Engineer: The site is a largely helical surface on a zinc finger CHC2-type domain-containing protein from Bacteroidetes bacterium 4484_276. How does a nanobody cover its hydrophobic side chains while accommodating the polar and charged ones among them?

The target is: MEIKEIKHSLSIETVLQHYNLKPNKNQMINCPFHKDDKPSLKIYPKTNSFNCFGCDTGGDQIEFIQLKEKCNNFIAS

The starting nanobody is: QVQLQESGGGLVQAGGSLRLSCVASGRESHVHADVWFRQAPGKERKFVAAIALYELLYAESVKGRFTISRDNAKNTVHLQMNSLKPEDTAVYYCHSFSFPDGVDYWGKGTQVTVSS

A model of the two together, with the target as the first chain:
């Protein structure tokens, strides 16, 4: 098993749990990458992916981490 | 920088058990994986087990015999090795890398020798 495969074995559900983000019954959360008053980001567990219908941000679980760490770094500074 | 130090290696008879530890010191990344690799003399370094957040992965050759775990309070990763075989003889290395940028660190290794 390669390090690349280890990285991609991480489920989007585990990523969300790490960030304390809980999808509702429709697999939606409020998008953490833009301001929205309602859930607009859809989680697709079968493909380990997400898409926000409000700001068109989307990708796999690694891209979710990248975006979330970028947001956290801005808040910390 | 992160520094990794393995311990718990030694000489054990076949069928025995050892518990390896890897202690991290330095500033911790937000999201990371910890991995055990092993390298037998004259061979390539091979994957043994990994923990990425809460996901556990094992090489087929160690499934059911080895257990990886993490103690976040002590910044320590453990590898419980049961039912050891002479073919498990190797230097065991701790490896840590962060997501997504993949900055990685290696320990210096700990020798495990399983006698028949």
């Amino acid at each position: 098993m390669e390090i690349k495969e280890i990285k991609h074995s991480l489920s989007i559900e585990t990523v969300l749990q790490h960030y304390n983000l809980k999808p509702n019954k429709n697999q939606m959360i409020n998008c953490p990458f833009h301001k929205d008053d309602k859930p607009s980001l859809k989680i697709y567990p079968k493909t380990n992916s997400f898409n926000c219908f409000g700001c068109d941000t989307g990708g796999d679980q690694i891209e979710f981490i990248q975006l979330k760490e970028k947001c956290n770094n801005f808040i910390a500074s | 920088q992160v520094q990794l130090q393995e311990s718990g290696g030694g000489l054990v008879q076949a069928g025995g058990s050892l518990r390896l530890s890897c202690v991290a010191s330095g500033r911790e990344s937000h999201v990371h994986a910890d991995v055990w690799f092993r390298q037998a003399p004259g061979k390539e370094r091979k994957f043994v087990a990994a923990i990425a957040l809460y996901e556990l992965l094992y090489a087929e050759s160690v499934k059911g015999r080895f257990t990886i775990s993490r103690d976040n309070a002590k910044n320590t990763v453990h590898l419980q090795m049961n039912s050891l075989k002479p073919e498990d003889t190797a230097v065991y290395y701790c490896h840590s890398f962060s997501f997504p940028d993949g900055v990685d660190y290696w320990g210096k290794g700990t020798q495990v020798t399983v006698s028949s």

Analyst: Every structure and binding outcome here is computed, not measured. Numbering runs sequentially along each chain, with no antibody scheme. Initially, the binder's framework and CDR3 cover target I3 and I6, CDR2 lies along target L10, T14 and H18, and CDR3 also reaches target K7, I62, I65 and Q66. Each variant mutates the working design, the best binder so far.

Engineer: CDR2's L53 rests on target L10, T14 and H18, and CDR3's F99 on target K7, L10, I62 and I65. Is the binder worse after L53K and F99I?

Analyst: Yes, predicted binding is far worse, with no reliable placement. Burying a charge or losing an aromatic ring could each be responsible.

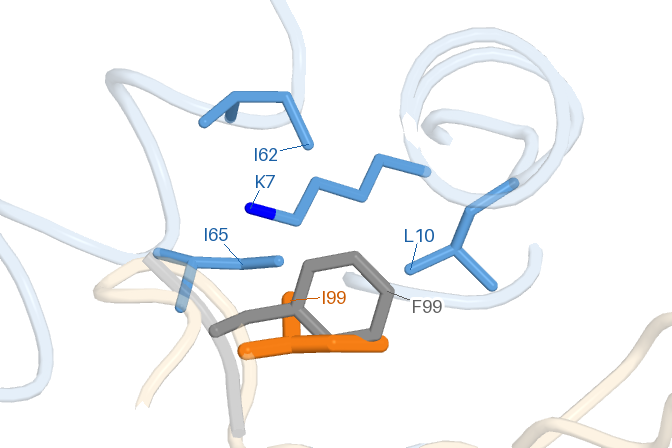
F99I overlaid on the earlier pose near target K7, L10, I62 and I65, with the old side chain gray, the new orange and the target's residues blue. The close-ups each come from a single predicted structure, whose polar contacts are dashed; the text goes by what most predictions agree on, which may be fewer bonds.

Engineer: CDR2's E55 touches target L10 and hydrogen-bonds to S11 and T14. Does E55A improve complementarity?

Analyst: No, modelled binding worsens, and the pose is uncertain. Alanine may be too small or too nonpolar beside these hydroxyl groups.

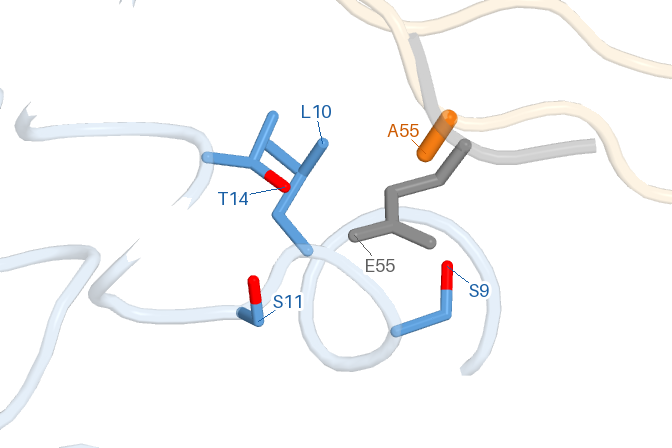
E55A beside target S9, L10, S11 and T14.

Engineer: CDR2's A50 and L57 both meet target I6, and L57 also meets target S9. How do A50S and L57V change binding?

Analyst: They erode predicted binding and leave no trustworthy pose. Poorer hydrophobic cover for I6 is plausible, though neither mutation can be singled out.

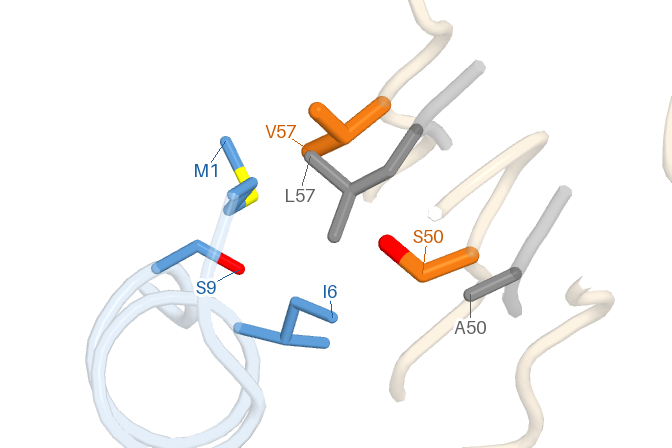
L57V and A50S near target M1, I6 and S9.

Engineer: CDR1's H30 grazes target H18 and E69. Is the binder worse with H30R?

Analyst: No, it is expected to bind about the same. Arginine only brushes E69, apparently too lightly for its charge to help. The starting sequence remains the working design.

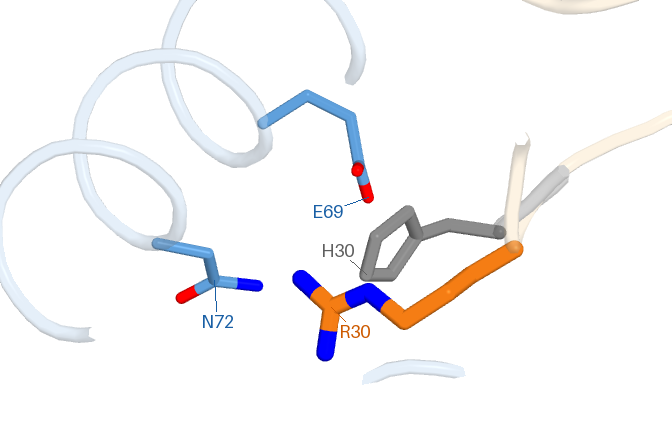
H30R with target E69 and N72.

Engineer: Binder L53 sits against target L10, T14 and H18, while CDR3's G102 skims target K7. Do L53V and G102P improve the fit?

Analyst: No, computed binding is essentially unchanged. Valine keeps those partners and proline stays peripheral, so a smaller hydrophobic residue seems adequate at 53. Neither mutation is kept.

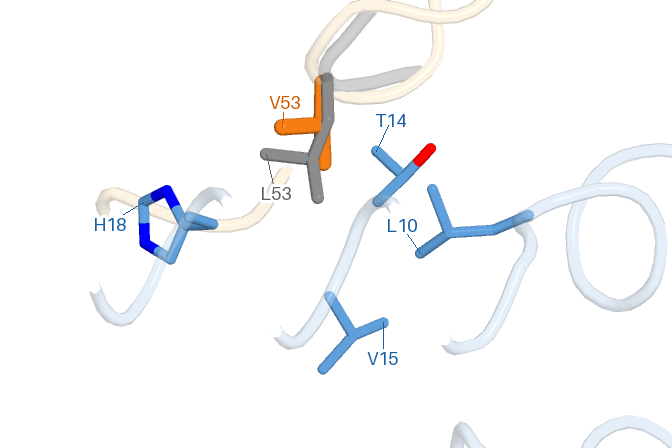
L53V among target L10, T14, V15 and H18.

Engineer: CDR3's P100 leans on target Q66. Briefly, what does P100A do?

Analyst: It boosts predicted binding and joins the working design. Alanine meets target E69 instead. Binder Y54 trades target Q17 for packing and a hydrogen bond with H18, and binder W106 reaches target I3. Binder A50 and F99 ease off target I6 and K7, respectively. Removing proline's backbone constraint may let the interface resettle.

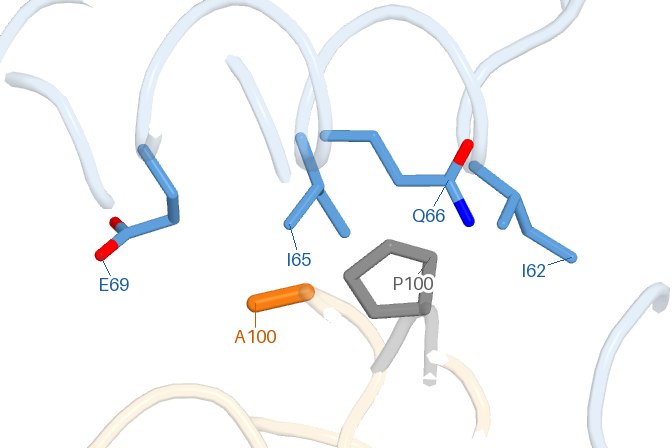
P100A near target I62, I65, Q66 and E69.

Engineer: Binder E55 now hydrogen-bonds to the backbone of target S11 as well as the S11 and T14 side chains. Does E55T make a worse binder?

Analyst: No, modelled binding is about the same, although threonine only grazes target S9, L10 and T14. Binder F99 regains target K7, while W106 loses target I3. The glutamate's hydrogen bonds thus seem dispensable here, and the contacts don't explain why alanine fares poorly earlier. E55 stays.

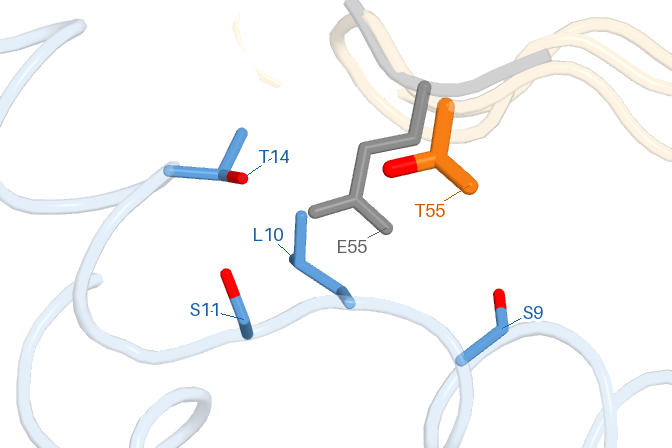
E55T beside target S9, L10, S11 and T14.

Engineer: CDR1's V31 now contacts target I65, and binder F99 contacts target L10, I62 and I65. Do V31L and F99Y improve complementarity?

Analyst: Yes, predicted binding improves, and both carry forward. Leucine spans target H18 and E69. Tyrosine keeps the ring's partners, adds target K7 and hydrogen-bonds to its backbone, while its own backbone bonds to target Q66. Binder D104 gains a salt bridge with K7, though binder L53, Y54 and F97 lose some packing. Longer reach and the added hydroxyl may both help, but their shares are unknown.

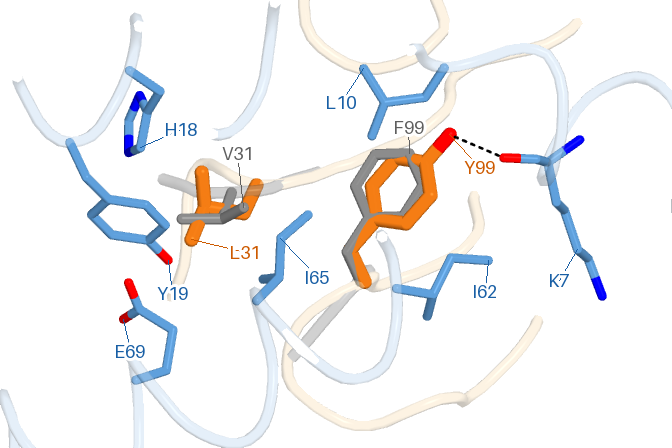
F99Y and V31L among target K7, L10, H18, I62, I65 and E69.

Engineer: CDR1's A33 has no lasting contact with the target. How does A33L change binding?

Analyst: It strengthens computed binding and is kept. Leucine reaches target I6 and K7, probably filling space that alanine leaves empty, since lysine's long stem offers nonpolar surface too. Binder L53 regains target H18, while Y99 loses its packing against target K7.

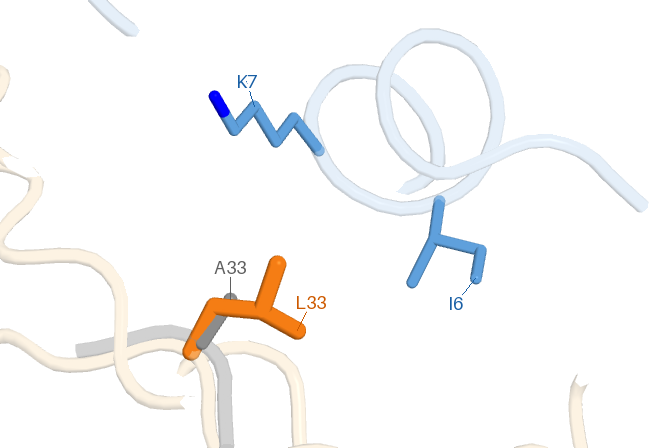
A33L beside target I6 and K7.

Engineer: Binder H30 now lacks a steady partner. Is binding worse after H30S?

Analyst: No, the prediction is about level. Serine just brushes target H18, suggesting that this position contributes little. H30 stays.

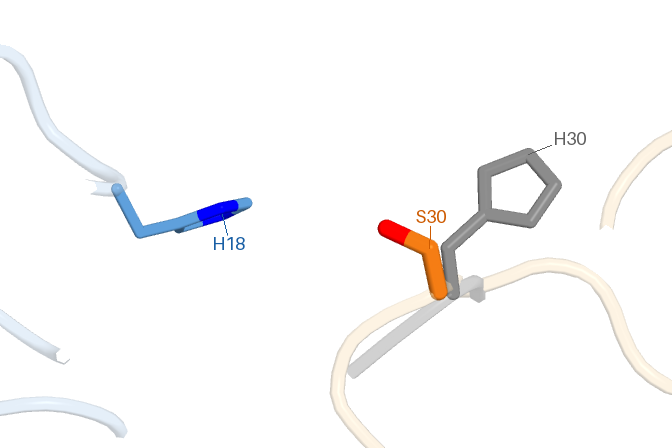
H30S near target H18.

Engineer: CDR1's V35 touches target I6, and CDR3's F97 touches target K7. Do V35A and F97P improve the fit?

Analyst: No, modelled binding worsens sharply. Alanine loses I6, although proline contacts target I3 and K7. The salt bridge from binder D104 disappears, as do the bonds from E55 and Y99 to the target backbone. Lost bulk or a distorted CDR3 could be the cause.

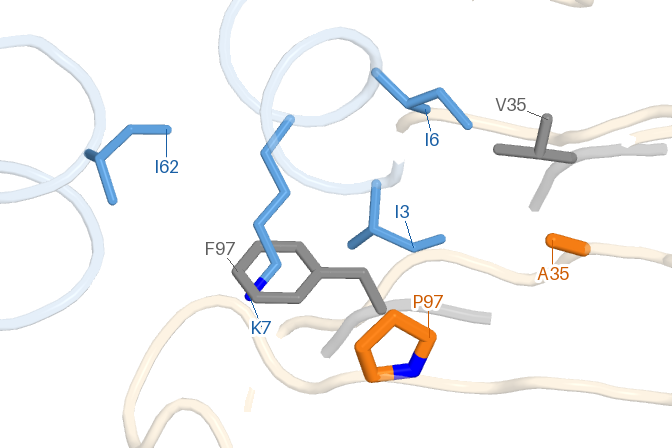
F97P and V35A near target I3, I6, K7 and I62.

Engineer: Binder G102 now lightly touches target Q66. What does G102S do?

Analyst: It leaves predicted binding about as is and is set aside. Serine hydrogen-bonds to Q66, but at the rim that may merely replace a bond to water.

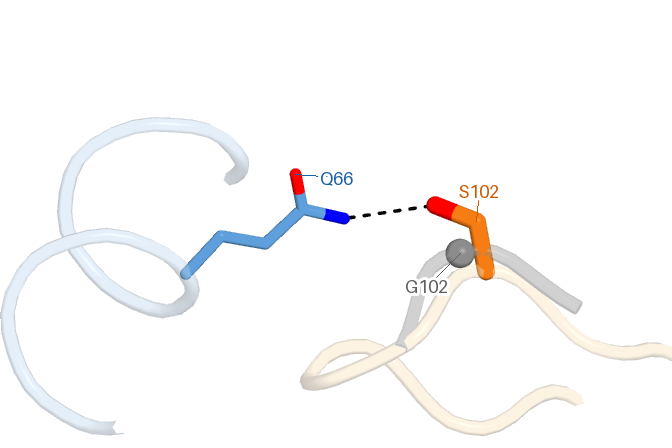
G102S with target Q66.

Engineer: Binder L53 currently rests on target L10 and H18. Is L53V alone worse than the working design?

Analyst: No, expected binding is similar. Valine keeps L10 and exchanges H18 for target T14, again suggesting that either hydrophobic residue serves. L53 stays.

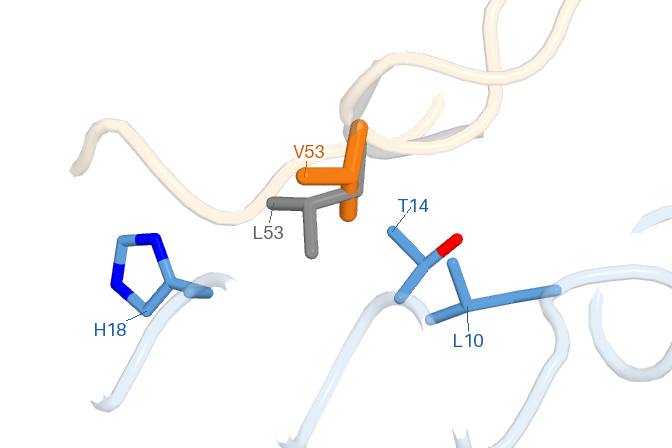
L53V beside target L10, T14 and H18.

Engineer: CDR3's D101 skims target Q66. Does D101T improve complementarity?

Analyst: No, computed binding hardly moves. Threonine makes the same glancing contact, probably remaining mostly in solvent.

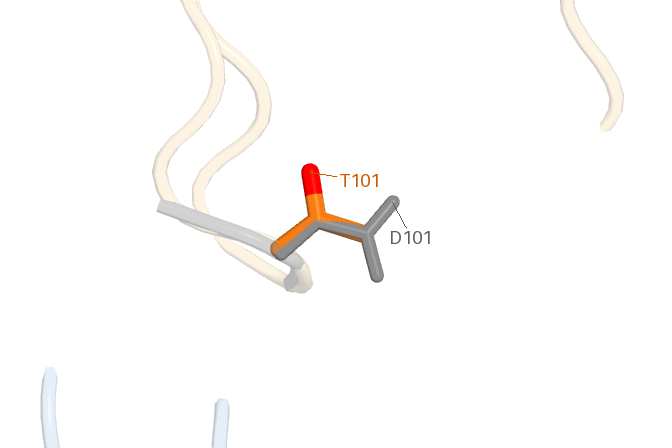
D101T, with no target residue close enough to draw.

Engineer: And how does D101N, at that same marginal contact, affect binding?

Analyst: It leaves the prediction much the same. Asparagine also skims target Q66, so the negative charge appears unimportant. D101 stays.

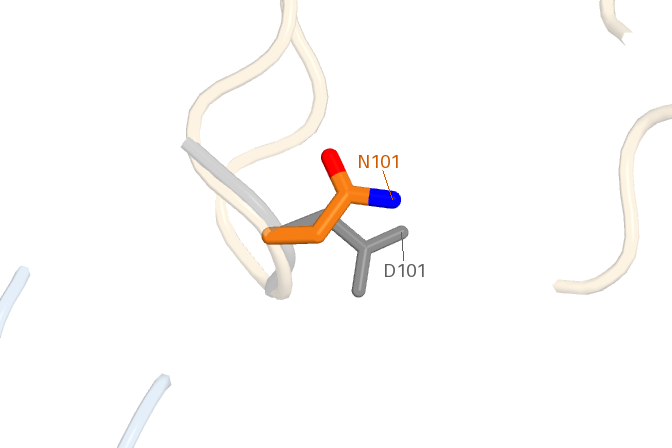
D101N, with no target residue within drawing range.

Engineer: Binder A50 now scarcely reaches target I6. Is the binder worse with A50G?

Analyst: No, it is predicted to bind similarly. Glycine gives up that contact, while binder L57 settles against target S9. The methyl group seems to add little, and the working design is unchanged.

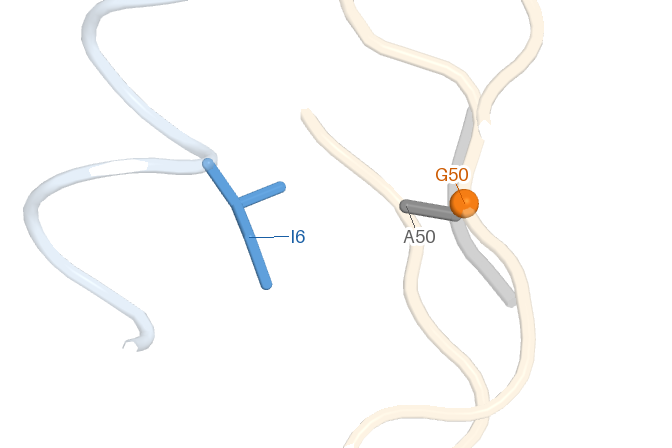
A50G near target I6.

Engineer: Binder L31 lies against target H18 and E69, and L33 against target I6 and K7. Do L31G and L33F improve the fit?

Analyst: No, modelled binding is far worse. Glycine loses its contacts, while phenylalanine retains I6 and K7. Binder E55 loses its bonds to target S11, and Y99 its bond to target K7. A gap at 31, a looser loop or crowding at 33 might be responsible.

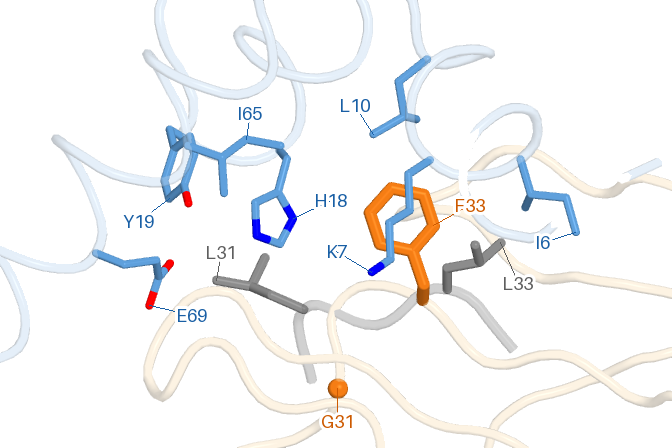
L33F and L31G among target I6, K7, L10, H18, I65 and E69.

Engineer: Starting again from binder L33 against target I6 and K7, how does L33E change binding?

Analyst: It erodes predicted binding. Glutamate keeps both partners and hydrogen-bonds to the K7 backbone, but binder Y99 loses its own bond there. Partly burying a carboxylate probably costs more than it returns, even beside a lysine.

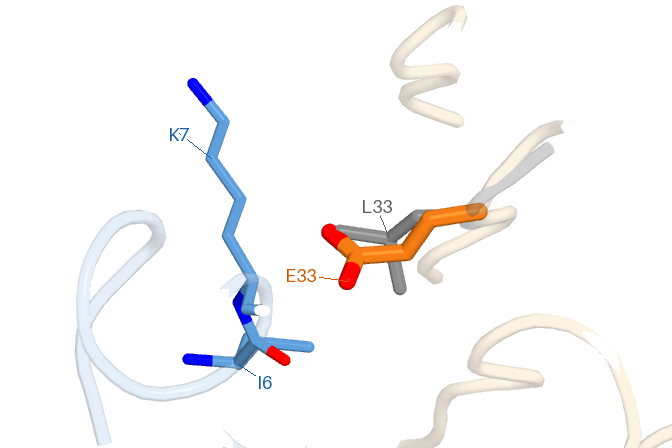
L33E beside target I6 and K7.

Engineer: Which design is best overall?

Analyst: The one carrying V31L, A33L, F99Y and P100A, with a confidently modelled interface and far better predicted binding than the start.

Its sequence is: QVQLQESGGGLVQAGGSLRLSCVASGRESHLHLDVWFRQAPGKERKFVAAIALYELLYAESVKGRFTISRDNAKNTVHLQMNSLKPEDTAVYYCHSFSYADGVDYWGKGTQVTVSS

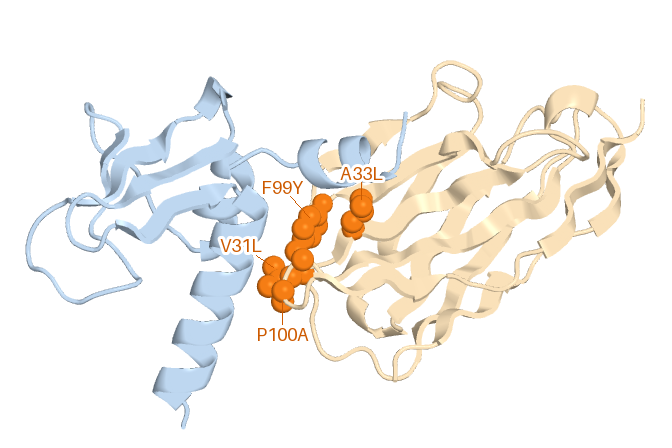
The final complex, with the target pale blue, the binder pale orange and the mutated side chains as orange spheres.

Engineer: What does this target want from a binder?

Analyst: The predictions favor hydrophobic cover along target I3, I6, K7 and L10, supplied by binder L33, V35, F37, F47, A52, F97 and W106, with leucine or valine at 53. They favor alanine over proline at 100, and the pairing of L31, against target H18 and E69, with Y99, against target L10, I62 and I65.

Polar contacts complete the modelled interface: binder Y54 to target H18, binder Y99 and D104 to target K7, and binder E55 to target S11 and T14, although threonine is tolerated at 55. The mutations at peripheral binder positions 30, 101 and 102 make little difference.

The predictions argue against glutamate at 33 and alanine at 55. They also disfavor L53K with F99I, A50S with L57V, V35A with F97P, and L31G with L33F, pairs that each shrink a hydrophobic side chain lying against the target.